# Reading a minibinder's interface with a DUF2190 family protein

The surface this binder covers is a patch of strands and neighbouring loops on a DUF2190 family protein from Caulobacter. It is largely nonpolar, with valines and alanines, an aromatic tyrosine and some acidic side chains. The binder is a helical protein of 91 residues.

Target sequence: MSAQIPYAGNPKNIDPGIRVSAVTKSDTAELNARGLYVGTAGDLVITTLEGNDVTFKNVPAGAVLPIYAYKVKQATTAADIVALDVI

Starting binder sequence: SDSEEALRILFAMALFMYNVNMGASSERIEGMAASITEMIKNVKSKKNKKKYISTFYAHLKQAKKIAKQSGNKEVLKVVKKYMKKLKKLAQ

This is the structural model for those sequences.
């Protein structure tokens, strides 16, 4: 699911040029994220640009990580993850 | 629907935290916090409302940490203001 531009009637201070989309955890589905927001705290397992799996332990709720992620893996225990993309 | 509401609030929170991290003005941060708070107030499900209050409060705690680390007194004031508002809303 993807939202390129802010919802009408939603937050009025929308930052143009940032696309947001909900992230589904998957060991196979790829994404092109310049950053990840984590809504519910937990571990975040990603596949990096180089194809390696990296685990970020105990990511706090509301964290924004400026990382390039190709996958958000099923082993992730954090939730409510949003990809932050540049248009 | 409840899933559309959840997604709308989730994206608003993500954009709020993005703007906090990028050093947006206190005016922009306050507008976003006010909008999120209003969305939460309008949630019909008491269970979901309590969840959104708890989630946004945790985000404000993280924003407070960021504002302190950057020395941004104006954003810190806004964050503390909305932490108090959410505490009252939770009662």
């Amino acid at each position: 699911m993807s939202a390129q531009i802010p919802y009408a009637g939603n937050p009025k201070n929308i930052d143009p040029g940032i696309r947001v989309s909900a992230v589904t955890k998957s060991d196979t589905a790829e994404l092109n994220a310049r950053g990840l927001y984590v809504g519910t705290a937990g571990d975040l397992v990603i596949t990096t640009l180089e194809g390696n799996d990296v685990t970020f332990k105990n990511v706090p709720a509301g964290a924004v990580l400026p990382i390039y992620a190709y996958k958000v893996k099923q082993a992730t225990t954090a939730a409510d993850i949003v990809a932050l993309d540049v248009i | 629907s409840d899933s559309e509401e959840a997604l709308r609030i989730l994206f608003a929170m993500a954009l709020f935290m993005y703007n906090v991290n990028m050093g947006a003005s206190s005016e922009r941060i306050e507008g976003m916090a006010a909008s999120i708070t209003e969305m939460i107030k309008n949630v019909k499900s008491k269970k979901n409302k309590k969840k959104y209050i708890s989630t946004f409060y945790a985000h404000l705690k993280q924003a407070k940490k960021i504002a302190k680390q950057s020395g941004n007194k104006e954003v810190l004031k806004v964050v503390k203001k909305y932490m108090k508002k959410l505490k009252k809303l939770a009662q």

At the outset, the binder's first helix lies across the target's Val20, Tyr37 and Val82, while its third helix also reaches Tyr37. Each candidate is built on the best design so far, the parent, and compared with it. However plausible they seem, all the structures and binding effects here are computed, not measured.

## L15I and M17S

In the binder's first helix, Leu15 rests on the target's Val20, and Met17 lies against its Tyr37 and Gly62. What happens when they become isoleucine and serine?

Prediction: This candidate is far less likely to bind, by the model, and has no reliable placement on the target. Serine probably leaves Tyr37 less covered, and isoleucine's early branch may suit the helix poorly, but the two effects cannot be separated. The parent stays.

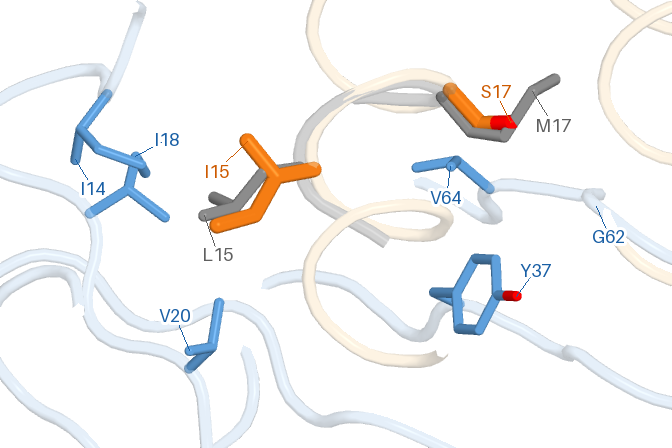
L15I and M17S, laid onto the parent's pose near target Val20, Tyr37 and Gly62, with old side chains gray, new ones orange and target residues blue. The close-ups each come from a single predicted structure, whose polar contacts are dashed; the text follows the consensus of the predictions, so the two can differ.

## S35I and T55I

Binder Ser35, in the second helix, grazes the target's Pro11, and Thr55, in the third, grazes its Gly39. How do isoleucines fare at both sites?

Prediction: The pair is predicted to bind far worse, with no dependable pose, and is dropped. Either change could be responsible, perhaps by crowding a spot that held a small polar group.

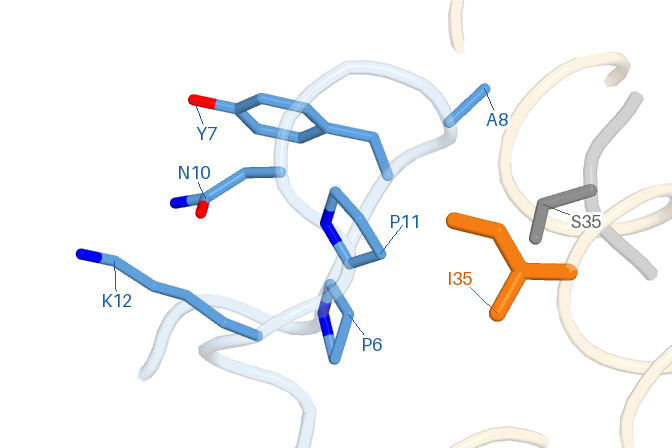
S35I with target residues including Asn10, Pro11 and Lys12.

## M32Y

Met32, in the binder's second helix, only brushes the target's Asn13. What does a tyrosine do here?

Prediction: By the model, the candidate is much less likely to bind, so the parent remains. No convincing complex emerges. A rigid ring may not fit where flexible methionine did, though so faint an original contact explains little.

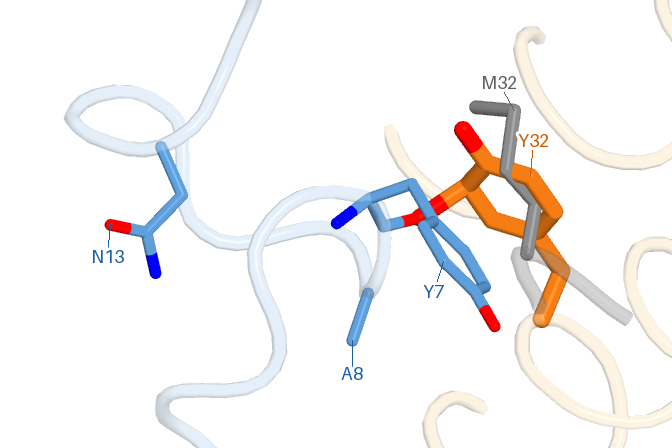
M32Y with target Tyr7, Ala8 and Asn13.

## H59N

From the binder's third helix, His59 hydrogen-bonds to the target's Tyr37 and presses against Tyr37, Gly39, Ala61 and Gly62. What follows when the ring gives way to asparagine's amide?

Prediction: The candidate is predicted to bind better and becomes the parent. Asn59 keeps both the hydrogen bond and the packing with Tyr37, while the other contacts fall away. A compact amide may make that bond with less crowding, so touching more residues is not always an advantage.

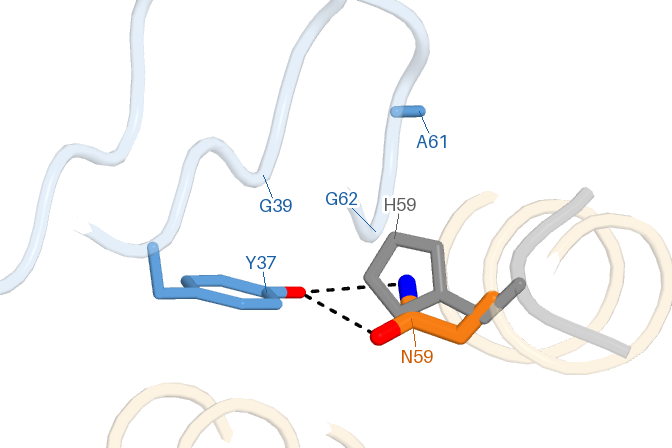
H59N with target Tyr37, Gly39, Ala61 and Gly62.

## R28I and S35V

In this parent's second helix, Arg28 forms a salt bridge with the target's Asp15, and Ser35 has no lasting target contact. What if they become isoleucine and valine?

Prediction: Binding is predicted to be far worse, no pose is trustworthy, and neither change is kept. Isoleucine cannot form the salt bridge, but that need not be the cause. Both candidates with a branched nonpolar residue at position 35 have fared badly, each alongside another change.

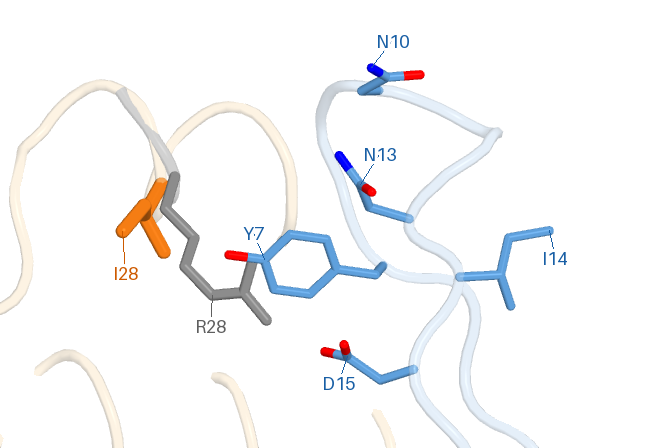
R28I with target residues including Asn13, Ile14 and Asp15.

## R8K and N19S

On the binder's first helix, Arg8 skims the target's Ile5 and Asn19 skims its Asp15. How does the design respond to lysine and serine?

Prediction: It is about as likely to bind as before, by the model, and the parent stays. Lys8 still skims Ile5, while Ser19 makes no regular contact. These peripheral sites seem to tolerate mild polar substitutions.

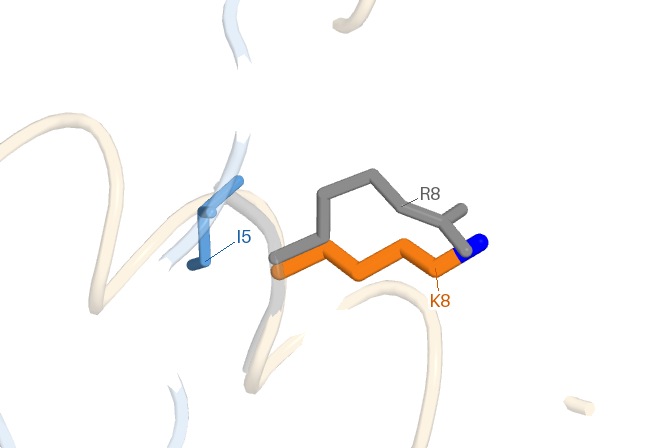
R8K with target Ile5.

## N21Q

Asn21, late in the binder's first helix, lightly touches the target's Val64. Glutamine carries the same amide one carbon farther out, so what difference does it make?

Prediction: The candidate is predicted to bind about equally well and is not adopted. Gln21 does hydrogen-bond to the backbone of Val64. The bond may only repay the cost of displacing water and restraining a longer side chain.

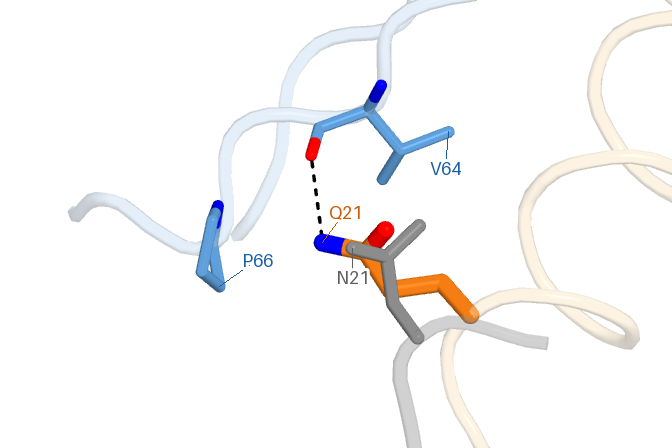
N21Q with target Val64 and Pro66.

## M13F and T55K

Binder Met13, in the first helix, just reaches the target's Tyr37, and Thr55, in the third, just reaches its Gly39. What do phenylalanine and lysine bring?

Prediction: Together they make a design that is more likely to bind, by the model, and both carry forward. Lys55 hydrogen-bonds to the target's Thr40 and forms a salt bridge with its Asp80. Phe13 remains marginal against Tyr37, and binder Asn21 settles onto target Val64. The lysine's long reach and complementary charge offer an appealing explanation, but neither change is tested alone.

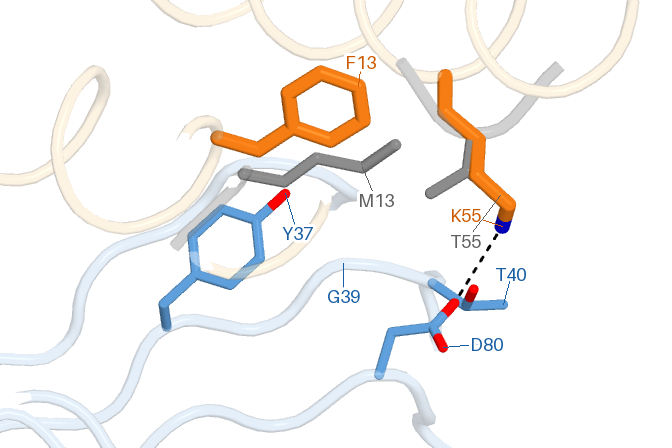
T55K and M13F with target Tyr37, Gly39, Thr40 and Asp80.

## A14F

Ala14, midway along the binder's first helix, sits against the target's Tyr37 and Val82. What comes of exchanging its methyl group for an aromatic side chain?

Prediction: The candidate is predicted to bind much worse and is set aside. Phe14 reaches the target's Val20, Val64 and Leu84 as well as Tyr37 and Val82, but the binder shifts. Its Gln62 gains target Pro60, while its Leu15, Tyr18 and Asn59 lose their packing on Val20, Leu84 and Tyr37, respectively. The ring probably acts as a wedge where the helix needs to lie close.

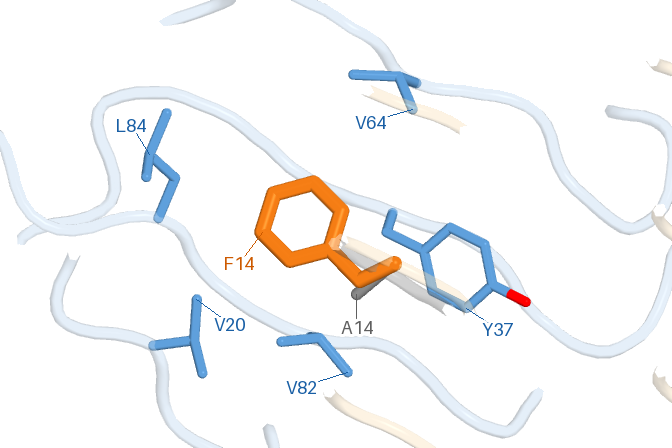
A14F with target Val20, Tyr37, Val64, Val82 and Leu84.

## L15K

Leu15, in the binder's first helix, now lies against the target's Asp15, Ile18 and Val20. How does a positively charged lysine compare?

Prediction: This candidate is predicted to bind better and takes over as parent. The pose shifts, and Lys15 packs only on Val20. Binder Tyr18 leaves target Leu84, and binder Arg28 loses its salt bridge to Asp15, which therefore looks dispensable. Lysine's carbon chain can cover a valine while its tip stays in water, but the contacts do not explain the gain.

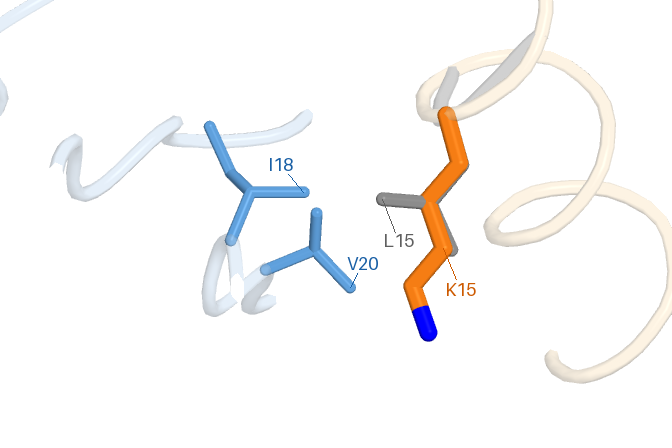
L15K with target Ile18 and Val20, the old binder laid onto the new pose.

## F11W

Phe11, in the binder's first helix, nestles among the target's Val20, Ser21, Ala22 and Val82. What is the effect of tryptophan's larger ring system?

Prediction: The model makes this candidate less likely to bind, and Phe11 stays. Trp11 holds Val20 and Val82 but loses Ser21 and Ala22, although binder Arg28 regains its salt bridge with target Asp15. The site seems better matched to a single ring.

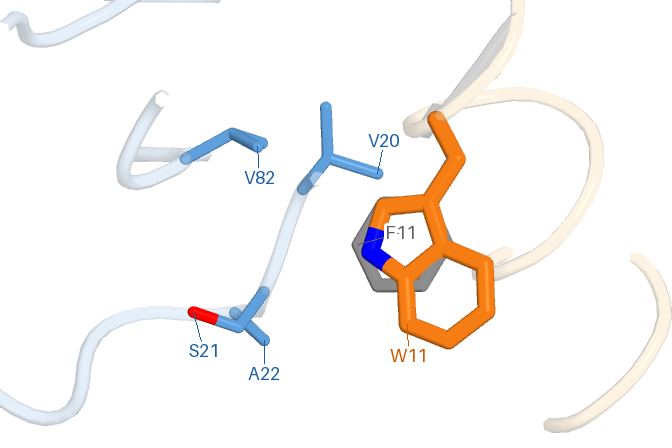
F11W with target Val20, Ser21, Ala22 and Val82, the old binder laid onto the new pose.

## A14I

Binder Ala14 still rests on the target's Tyr37 and Val82. How does isoleucine, smaller than phenylalanine and branched, behave there?

Prediction: Far worse binding is predicted, with no credible pose, so alanine remains. Taken with A14F, this suggests that the space is too tight for a bulky side chain, whether aromatic or aliphatic.

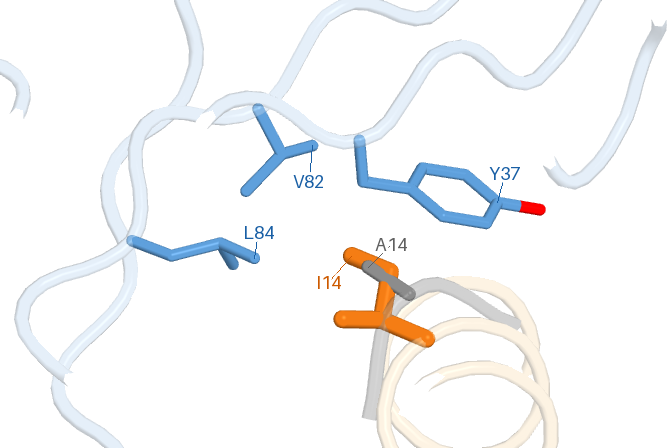
A14I with target Tyr37, Val82 and Leu84.

## M22Q

Met22, at the end of the binder's first helix, makes no persistent contact with the target. Does a polar glutamine alter the picture?

Prediction: The candidate is predicted to bind much as the parent does and is not kept. Gln22 also stays off the target, which probably explains the tolerance. Binder Tyr18 regains target Leu84 with no evident benefit.

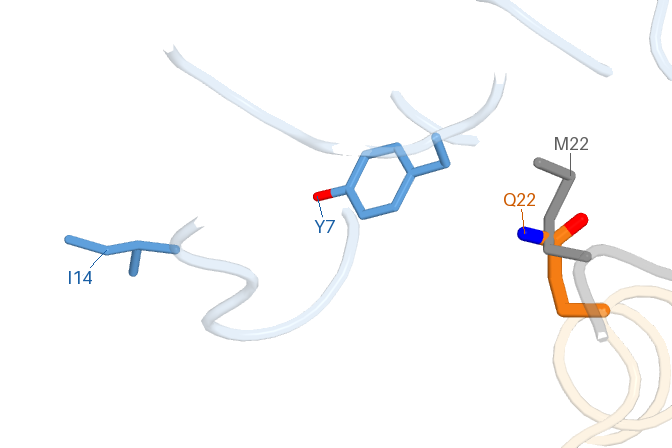
M22Q with target Tyr7 and Ile14.

## A24S

Ala24 lies in the loop after the binder's first helix, with no regular target contact. What does adding a hydroxyl group do?

Prediction: By the model, binding is about equally likely, and the parent stands. The pose moves, but Ser24 finds no lasting partner on the target. A small residue of either kind seems acceptable here.

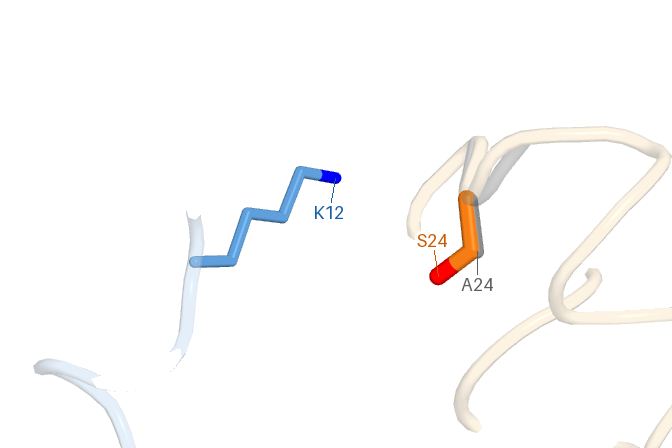
A24S with target Lys12, the old binder laid onto the new pose.

## Y18L

The binder's Tyr18, in the first helix, leans on the target's Ile18 and Val86. What happens with leucine in its place?

Prediction: Predicted binding is essentially unchanged, and Tyr18 is retained. Leu18 keeps Ile18 and loses Val86, while binder Arg28 again pairs with target Asp15. Nonpolar contact with Ile18 may be enough, or the salt bridge may offset a loss.

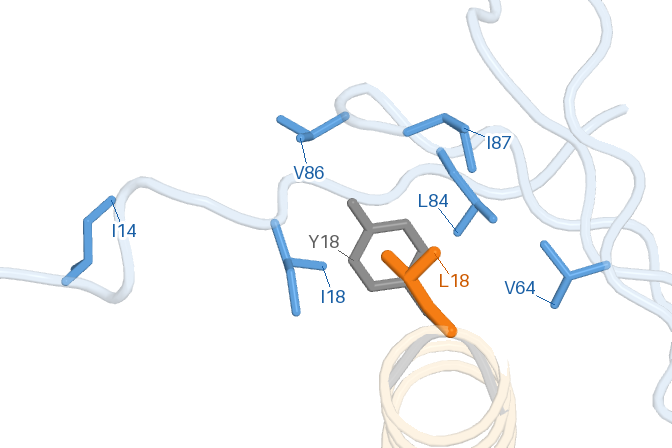
Y18L with target residues including Ile18, Leu84 and Val86.

## L10E and A58G

Leu10, in the binder's first helix, covers the target's Tyr37, Asp80 and Val82, and Ala58, in the third, grazes its Ala61. How do glutamate and glycine fare?

Prediction: The candidate is much less likely to bind, by the model, and is dropped. Glu10 hydrogen-bonds to Tyr37 and still packs on Tyr37 and Asp80, but it loses Val82 and puts negative charge beside Asp80. Gly58 has no lasting contact. As the pose shifts, binder Phe13 gains packing on Tyr37, Asn59 loses it, and Gln62 leaves target Gly62. Charge repulsion is a plausible cause, though glycine may also loosen the third helix.

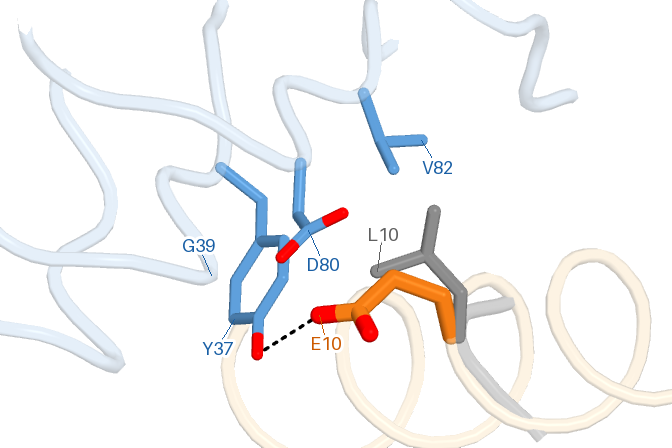
L10E with target Tyr37, Gly39, Asp80 and Val82.

## L10N

Binder Leu10 again starts out against the target's Tyr37, Asp80 and Val82. What does asparagine, similar in size, polar and uncharged, do on its own?

Prediction: It is predicted to bind worse, and Leu10 stays. Asn10 only skims those residues, although binder Phe13 moves onto Tyr37. Since no charge is added, the loss suggests that leucine's nonpolar packing matters in itself.

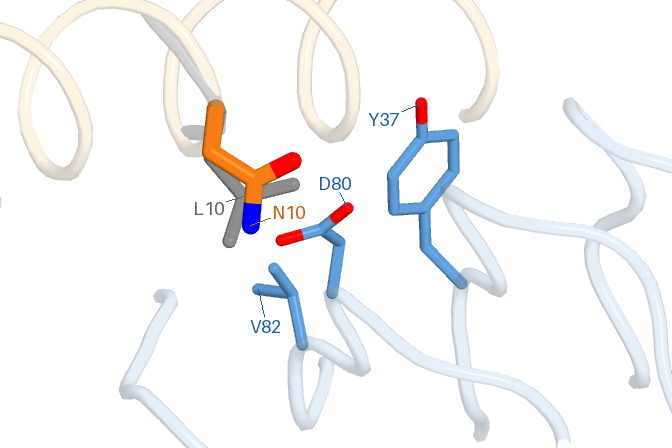
L10N with target Tyr37, Asp80 and Val82, the old binder laid onto the new pose.

## The design and its target

The best design is the L15K candidate, which also carries H59N, M13F and T55K. It is predicted to bind far better than the starting binder, and its interface is modelled with confidence.

Final binder sequence: SDSEEALRILFAFAKFMYNVNMGASSERIEGMAASITEMIKNVKSKKNKKKYISKFYANLKQAKKIAKQSGNKEVLKVVKKYMKKLKKLAQ

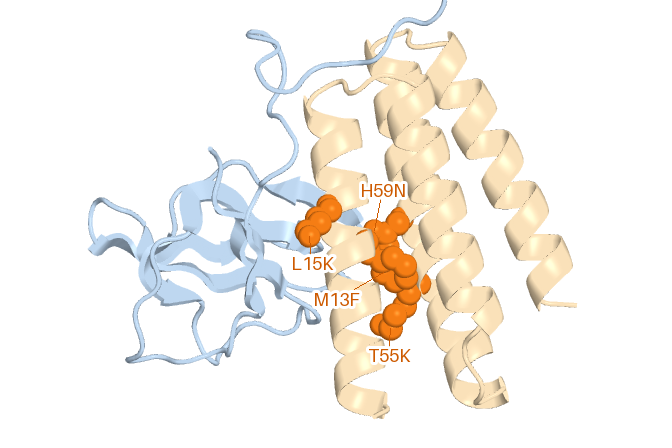
The whole final complex, with the target pale blue, the binder pale orange and the side chains that differ from the start as orange spheres.

The predictions favor a first helix that lies close over the target's Val20, Tyr37 and Val82. On the binder, that means nonpolar leucine at position 10, phenylalanine rather than tryptophan at 11, and a small alanine at 14. Lysine is preferred to leucine at 15, and either tyrosine or leucine serves at 18. Met17 covers target Tyr37 and Gly62, though it is never changed alone, and Asn21 meets target Val64.

From the third helix, the predictions favor a compact hydrogen-bonding partner for Tyr37 at position 59. They also favor Lys55, reaching target Thr40 and Asp80, in combination with Phe13.

They argue against bulk at binder position 14, polar or acidic side chains at 10, and tyrosine at 32, and they suggest caution with branched nonpolar residues at 35. Mild changes at the fringe make little predicted difference, and an added contact or hydrogen bond is no guarantee of a better modelled fit.